The target is a STAS/SEC14 domain-containing protein from Hymenobacter.

Target sequence: MYATATLTLDYRADLALLMARWLAEPSARAQHEAEYTTLLQYGQQHHTSRWLLDVRRRPQPCPLMAAWIVQEWLPQVVAALAPQRLRLAYLISPARGEAVQQDTALHATVQTATQPTQPYDLMVFGDEGLAMRWLLA

Starting nanobody, numbered sequentially along the chain: EVQLVESGGGLVQAGGSLRLSCAASGSILELSLMRWYRQAPGKQRELVASIMFIDITNYVDSVKGRFTISRDNAENTLYLQMNSLKPEDTAVYYCWDEFANGGSDDYWGQGTQVTVSS

Co-folded model of the target and the binder:
């Protein structure tokens, strides 16, 4: 287990599943990027391609950070996990869902990341049970 | 158990429109990952469109701009509005709930036939 004031990382060996749970918004862009770097390293260390990212306690997404995740971070994860195919479930709150629907750039970023043509599978869920079933399928 | 029943197919001339329906029981469509697939004779079943939580939608390029996936959560019904139909759209269309039937991947309903004449 890895834990800070804002992020917990846990590896469920029985499920071969990485669980990332944000407890609060990161205080700055640099912290946010560092948390994603740590997440990549943790997933690579455990050789796991099934990741739950729980951002239900982060109701205010940033379009620029979302773009960085899709354009920079996800390609790095894909490279680090090859030849395994990443399955990544984002678990979001109703408030975060509304924010995504209301911001054109953010909506487009999410829509791009969820396309079946990506070299990874990324899906968005409002229910942890369904996210888990999808990850373990 | 989840049961999915497709309807709304038929014969239509090129350029026409059809609206497919998928009545679901035992599923909470709002929360689920729902998809439409199609299978033409002699071809593999292919993804057409998907809709996930907060109505994020994706389409294959060949139907983008012509087809619209949607759902009515109150009636627990999934839709595929198909406009500007082409002969290449001729297929049996199936709806799919990613979590149907306790996770069984082998269940596909009868589907609904769409035939587009030139």
């Amino acid at each position: 287990m890895y834990a800070t004031a804002t992020l917990t990382l846990d590896y469920r060996a029985d499920l071969a599943l990485l669980m990332a749970r944000w407890l609060a918004e990161p205080s700055a862009r640099a912290q946010h990027e560092a948390e994603y770097t740590t997440l990549l390293q943790y997933g690579q260390q455990h050789h796991t391609s099934r990741w739950l990212l729980d951002v239900r306690r982060r109701p205010q997404p940033c379009p620029l950070m979302a773009a960085w995740i899709v354009q920079e971070w996800l390609p790095q994860v894909v490279a680090a996990l090859a030849p395994q195919r990443l399955r990544l479930a984002y678990l979001i709150s109703p408030a975060r869902g509304e924010a995504v629907q209301q911001d054109t750039a953010l909506h487009a970023t999410v829509q791009t990341a969820t396309q079946p043509t990506q070299p990874y599978d990324l899906m968005v869920f409002g229910d942890e049970g369904l996210a888990m079933r999808w990850l373990l399928a | 158990e989840v049961q999915l029943v497709e309807s709304g197919g038929g014969l239509v001339q090129a350029g026409g429109s059809l609206r497919l329906s998928c009545a679901a029981s035992g599923s909470i469509l709002e929360l689920s990952l729902m998809r439409w697939y199609r299978q033409a004779p002699g071809k593999q079943r292919e993804l057409v469109a998907s809709i996930m939580f907060i109505d994020i939608t994706n389409y294959v390029d060949s139907v983008k701009g012509r087809f619209t996936i949607s759902r009515d959560n109150a009636e627990n019904t999934l839709y595929l509005q198909m406009n500007s139909l082409k002969p290449e759209d001729t297929a049996v269309y199936y709806c799919w709930d990613e979590f149907a039937n306790g996770g069984s991947d082998d269940y596909w309903g009868q589907g609904t036939q769409v035939t587009v004449s030139s």

All structures and binding outcomes here are computed predictions, not assay results.

## Candidate 1: F53W/T57H/G103W

In the binder's CDR2, F53 lies against target I92, V124, F125 and G126, and T57 makes a backbone hydrogen bond to target Q111. Binder G103, in CDR3, has no lasting contact. With these changes, the predicted association deteriorates sharply. No reliable pose emerges. Tryptophan may be too bulky at 53, but none of the changes is tested alone.

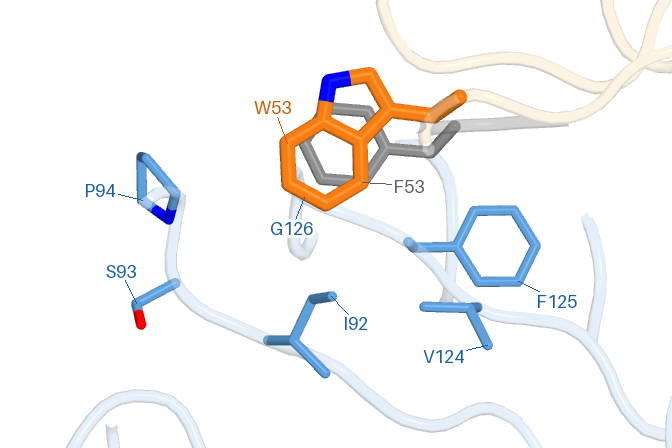
F53W beside target I92 and V124–G126, with the old side chain gray, the new one orange and target residues blue. Here and below, any dashes link polar atoms that lie close in one sampled model; some don't hold up in repeat predictions, and the text doesn't count them.

## Candidate 2: F99L/A100G

In CDR3, binder F99 touches target F125, L130, R133 and W134, while binder A100 makes no stable contact. In this variant, predicted binding is stronger than in the starting design, and it becomes the running best. L99 loses the packing against R133 but keeps the backbone hydrogen bond to it and the three hydrophobic neighbors. G100 grazes R133. Leucine may fit this patch more easily, or glycine may let the loop settle.

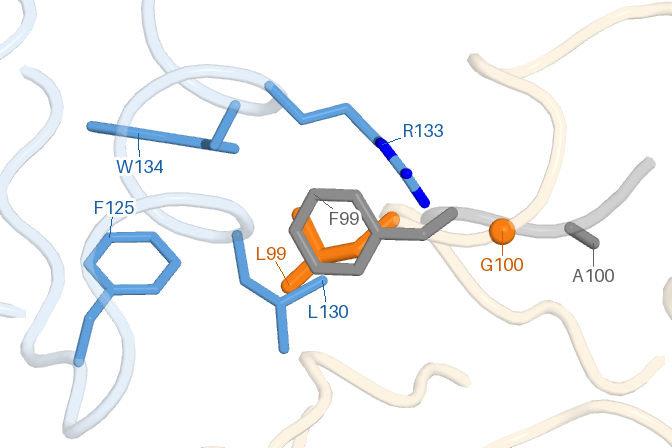
F99L/A100G with target F125, L130, R133 and W134.

## Candidate 3: R35S/M52L

Binder R35 brushes target M123, and binder M52 touches target M123 and T114. The modeled pair of changes appears to impair binding severely and is dropped. S35 loses contact and L52 retains only M123. Binder I54 also loses target I92 and its hydrogen bond to Q101, although binder D55 gains hydrogen bonds. Shortening R35 or branching the flexible methionine may unseat CDR2.

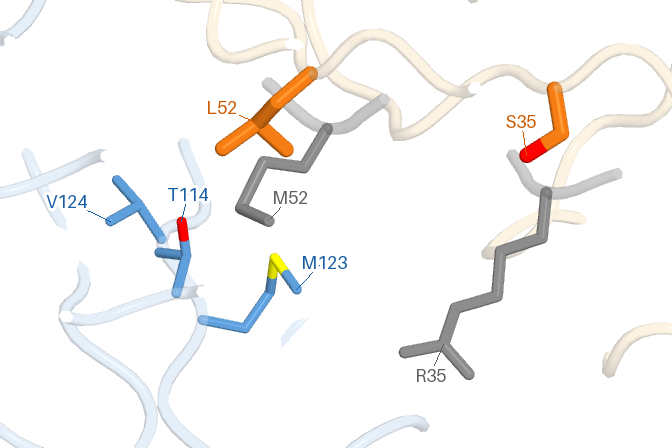
M52L/R35S with target T114, M123 and V124.

## Candidate 4: F53Y/N58L/G102R

Binder F53 rests on target I92 and V124–G126. Binder N58 hydrogen-bonds to target T114 and touches Q115 and P116, while binder G102 has no stable contact. Compared with the running best, this set is predicted to enhance affinity, and it becomes the new running best.

Y53 keeps the same neighbors, L58 touches only target Q115, and R102 stays out of contact. Binder L31 now reaches target G126, and the backbone hydrogen bond of binder I54 moves from target Q101 to H107. A subtly reseated CDR2 may outweigh the lost N58 bonds, but no single change can take the credit.

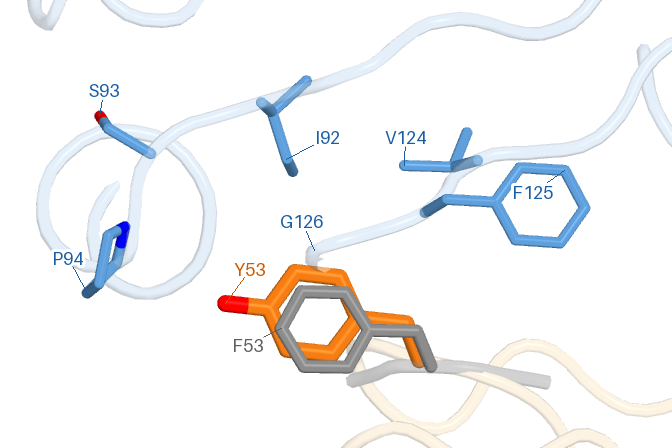
F53Y with target I92–P94 and V124–G126.

## Candidate 5: L31I/L33G

In CDR1, binder L31 touches target G126 and binder L33 touches target M123. Predicted binding after these changes is much weaker, and the running best stands. The binder cannot be placed with confidence. Glycine removes a hydrophobic side chain and loosens the backbone, which plausibly matters more than swapping leucine for its isomer.

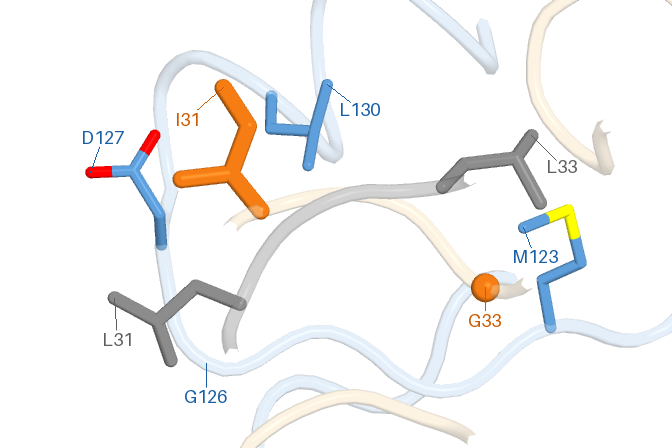
L31I/L33G with target M123, G126, D127 and L130.

## Candidate 6: Y53L/G100Q

Binder Y53 covers target I92 and V124–G126, and binder G100 grazes target R133. Under these changes, predicted affinity goes down steeply, so neither is kept. Q100 still only grazes R133. Target G126 loses both binder 53 and L31, and target I92 loses binder I54. A flat ring probably covers this surface better than leucine.

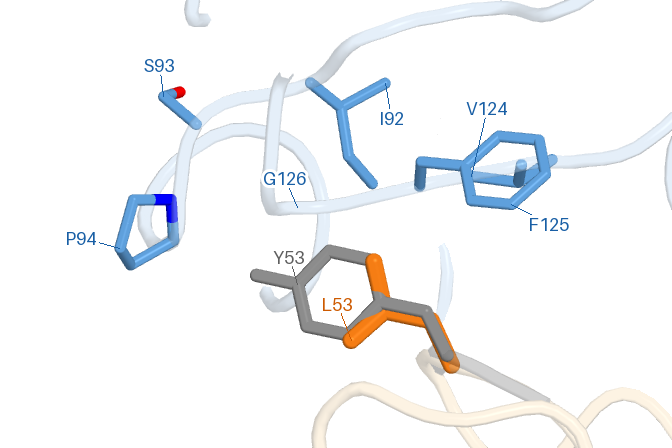
Y53L with target I92–P94 and V124–G126.

## Candidate 7: Y53F/I54A/S104D

Next to Y53 and its patch, binder I54 sits among target I92, G97, V100 and Q101. Binder S104 has no lasting contact. With these changes, the modeled association seems to deteriorate, and the running best stays. F53 trades target V124 for P94, A54 packs only against G97, and D104 remains out of contact. Binder I56 loses target H107 and Q111. Alanine likely leaves a hydrophobic hollow underfilled.

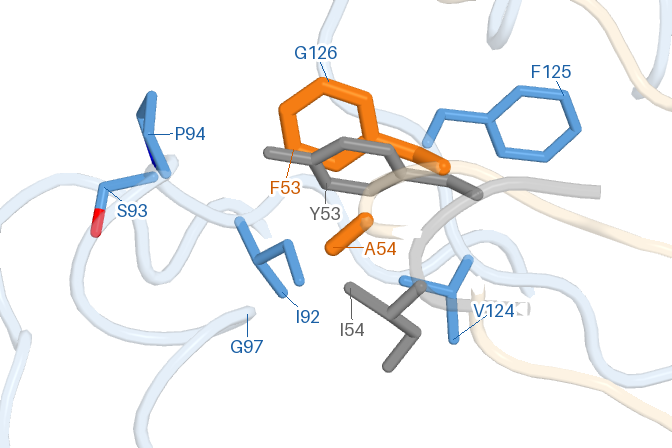
Y53F/I54A with target I92, P94, G97 and V124–G126.

## Candidate 8: Y53L/L99F/G100S

Binder Y53 and L99 both touch target F125, with L99 also meeting target L130 and W134. Binder G100 lies near target R133. In this variant, predicted binding is far weaker than in the running best, and it is discarded. No dependable pose is found. Losing the ring at 53 is a suspect, as is altering the CDR3 pair from candidate 2.

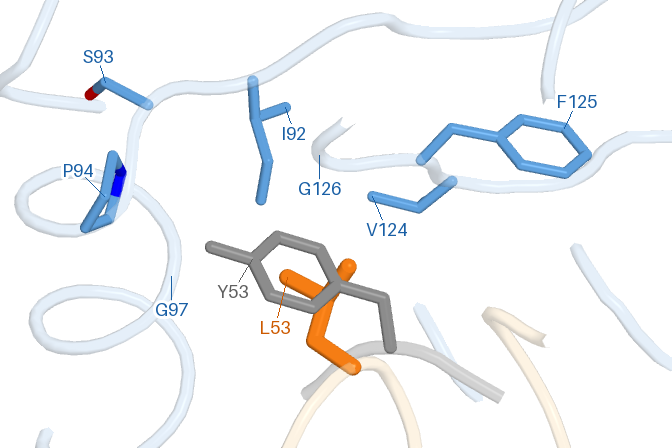
Y53L with target I92–P94, G97 and V124–G126.

## Candidate 9: I54Q/L99E

Binder I54 contacts target I92 and V100, among others, and binder L99 contacts target F125, L130 and W134. The changes modeled here appear to impair binding greatly and are not kept. The pose is unresolved. Burying an amide and a charge against these nonpolar residues would likely cost more in lost hydration than it returns.

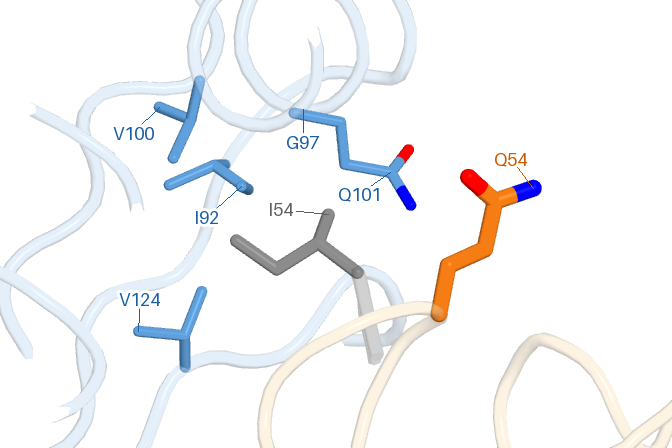
I54Q laid onto the earlier design's pose, with target I92, G97, V100, Q101 and V124.

## Candidate 10: M52W/Y53L/I56L

Binder M52 touches target M123, Y53 touches target I92 and V124–G126, and I56 lies along the target helix at H107, V110, Q111 and T114. Compared with the running best, this set is predicted to reduce affinity drastically and is dropped. The binder docks differently: W52 meets target V110, T114 and V124, L56 moves to V100 and Q101, and L53 only skims L130. The large tryptophan may displace its neighbors.

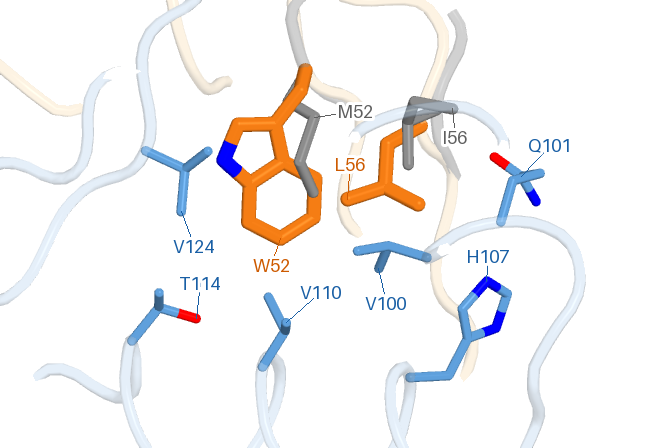
I56L/M52W with the old binder laid onto the new pose, near target V100, Q101, V110, T114 and V124.

## Candidate 11: L33G/Y53L/L99V

Binder L33, Y53 and L99, one from each CDR, all touch the target strand at M123–F125. Predicted binding after these changes is much weaker, leaving the running best in place. There is no credible pose. All three side chains shrink, probably removing too much hydrophobic cover.

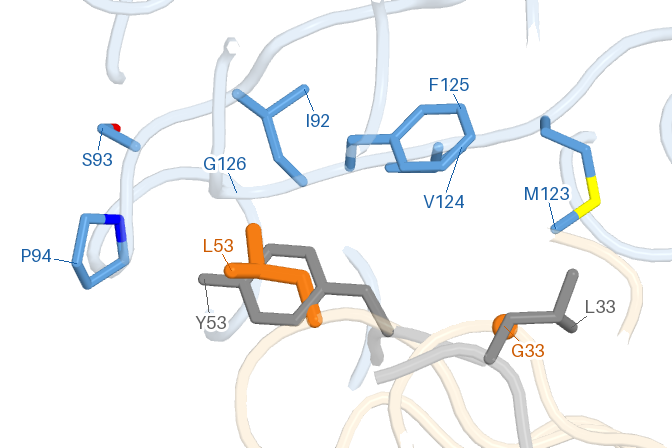
Y53L/L33G with target I92–P94 and M123–G126.

## Candidate 12: Y53F/L99F/G100A

Three positions return to their starting residues: binder Y53, beside target I92 and V124–G126, and binder L99 and G100, by target R133. Under these changes, predicted affinity falls a long way, and they are not kept. No trustworthy pose appears. The starting design docks with these same residues, so the contacts do not explain this. Their effect may depend on the retained N58L/G102R.

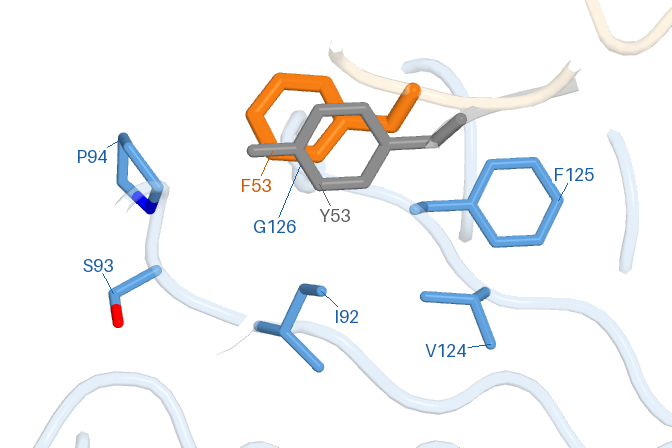
Y53F with target I92–P94 and V124–G126.

## Candidate 13: I54H/T57H/G100L

Binder I54 and T57 make backbone hydrogen bonds to target H107 and Q111 respectively, and binder G100 brushes target R133. With these changes, the predicted association deteriorates badly, and the running best remains. The pose shifts. H54 leaves target I92 and V100, touching G97 and E98 and bonding to Q101. H57 bonds to H107, and L100 has no stable contact. Polar histidine seems a poor substitute in the hollow at 54.

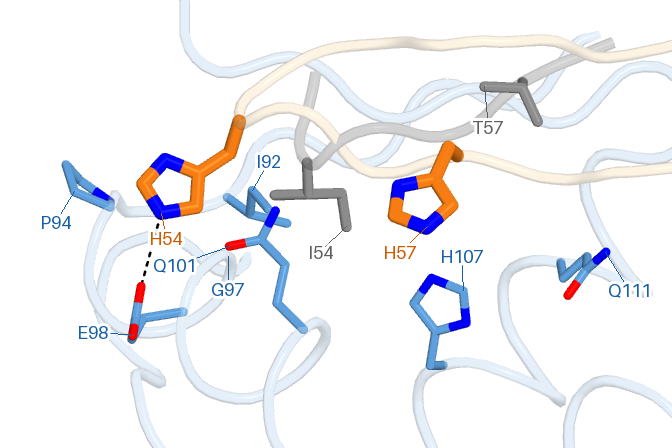
I54H/T57H with target I92, G97, E98, Q101, H107 and Q111.

## Candidate 14: L31D/I54V/L99Y

Binder L31 touches target G126, I54 reaches target I92 and V100, and L99 meets target F125, L130 and W134. In this variant, modeled binding is far weaker than in the running best, and it is set aside. No convincing pose results. Aspartate near target D127 could be repelled, valine may underfill its site, and tyrosine may fit less well than leucine.

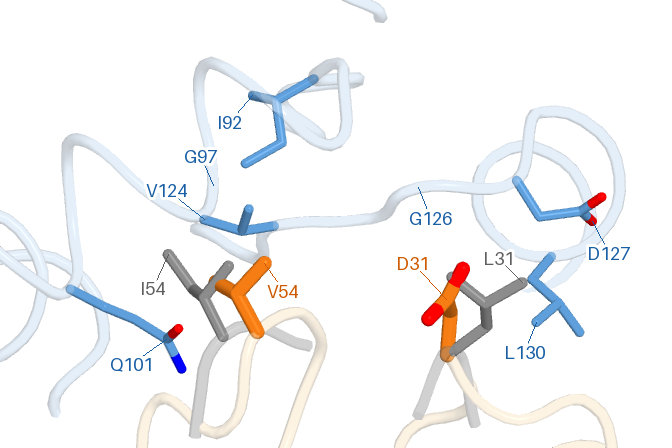
I54V/L31D with target I92, G97, Q101, G126 and D127.

## Candidate 15: I56T/T57D

Binder I56 rests along target H107, V110, Q111 and T114, and binder T57 bonds through the backbone to Q111. This modeled pair appears to impair binding severely and is not carried forward. The binder's placement is uncertain. Threonine keeps isoleucine's branching but offers the helix less nonpolar surface, and an adjacent charge may add to the cost.

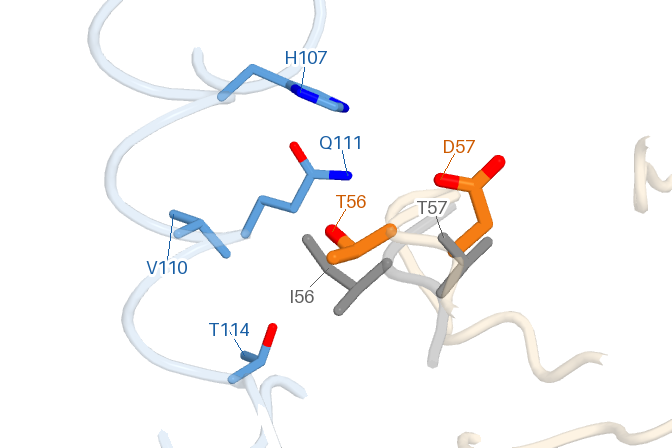
I56T/T57D with target H107, V110, Q111 and T114.

## Candidate 16: M34I/Y53F/I54L

Binder M34 has no lasting target contact, while binder Y53 and I54 share target I92. Compared with the running best, this set is predicted to reduce affinity sharply and is discarded. No reliable pose is obtained, despite the conservative chemistry. Shape at 54 may matter, or M34I may disturb the nanobody's core beneath CDR1.

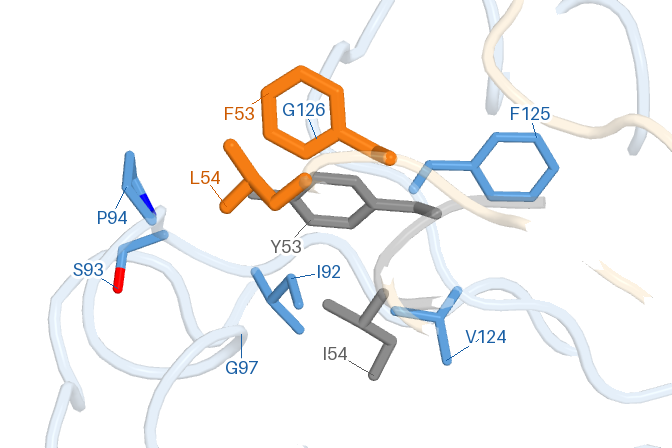
Y53F/I54L with target I92–P94, G97 and V124–G126.

## Candidate 17: S32D/I56D

Binder S32 skims target L130, and binder I56 lines the target helix from H107 to T114. Predicted binding after these changes is much weaker, so the running best stands. The complex has no well-defined pose. Both changes put a charge beside nonpolar target residues, L130 and V110, which is probably unfavorable.

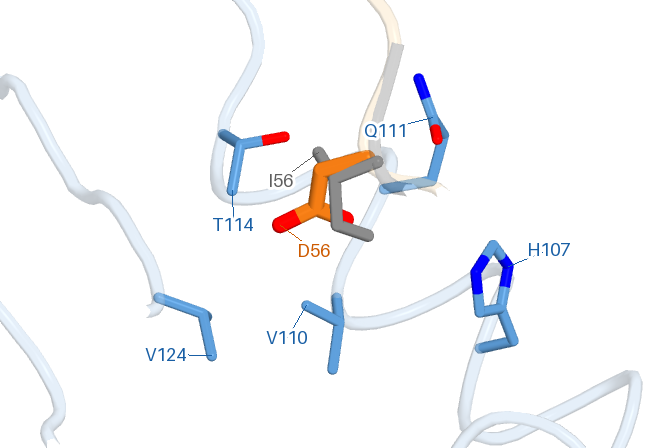
I56D laid onto the earlier design's pose, with target H107, V110, Q111, T114 and V124.

## What the target wants

The best design is candidate 4, which carries F53Y/N58L/F99L/A100G/G102R. It is predicted to bind better than the start, with a moderately confident interface.

Final sequence: EVQLVESGGGLVQAGGSLRLSCAASGSILELSLMRWYRQAPGKQRELVASIMYIDITLYVDSVKGRFTISRDNAENTLYLQMNSLKPEDTAVYYCWDELGNRGSDDYWGQGTQVTVSS

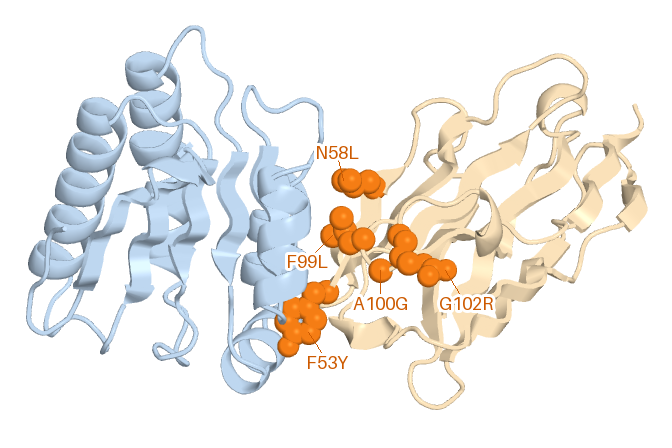
The final complex, with the target pale blue, the binder pale orange and side chains that differ from the start as orange spheres.

The predictions favor a largely hydrophobic binding face led by CDR2. They favor a ring at binder 53, tyrosine in the best design, over target I92 and V124–G126. Isoleucine suits binder 54, between target I92 and V100, and binder 56, along the target's H107–T114 helix. Hydrogen bonds from binder 54, 55 and 57 reach target H107, Q101 and Q111 respectively.

In CDR3, the favored pair is L99/G100, with the leucine against target F125, L130 and W134. Binder L33 and M52 cover target M123, while binder L31 and L58 touch target G126 and Q115.

The predictions disfavor polar or charged residues at binder 54, 56 and 99, leucine at 53, glycine at 33, and tryptophan at 52 or 53. Every candidate combines several changes, so these preferences for single positions remain inferences.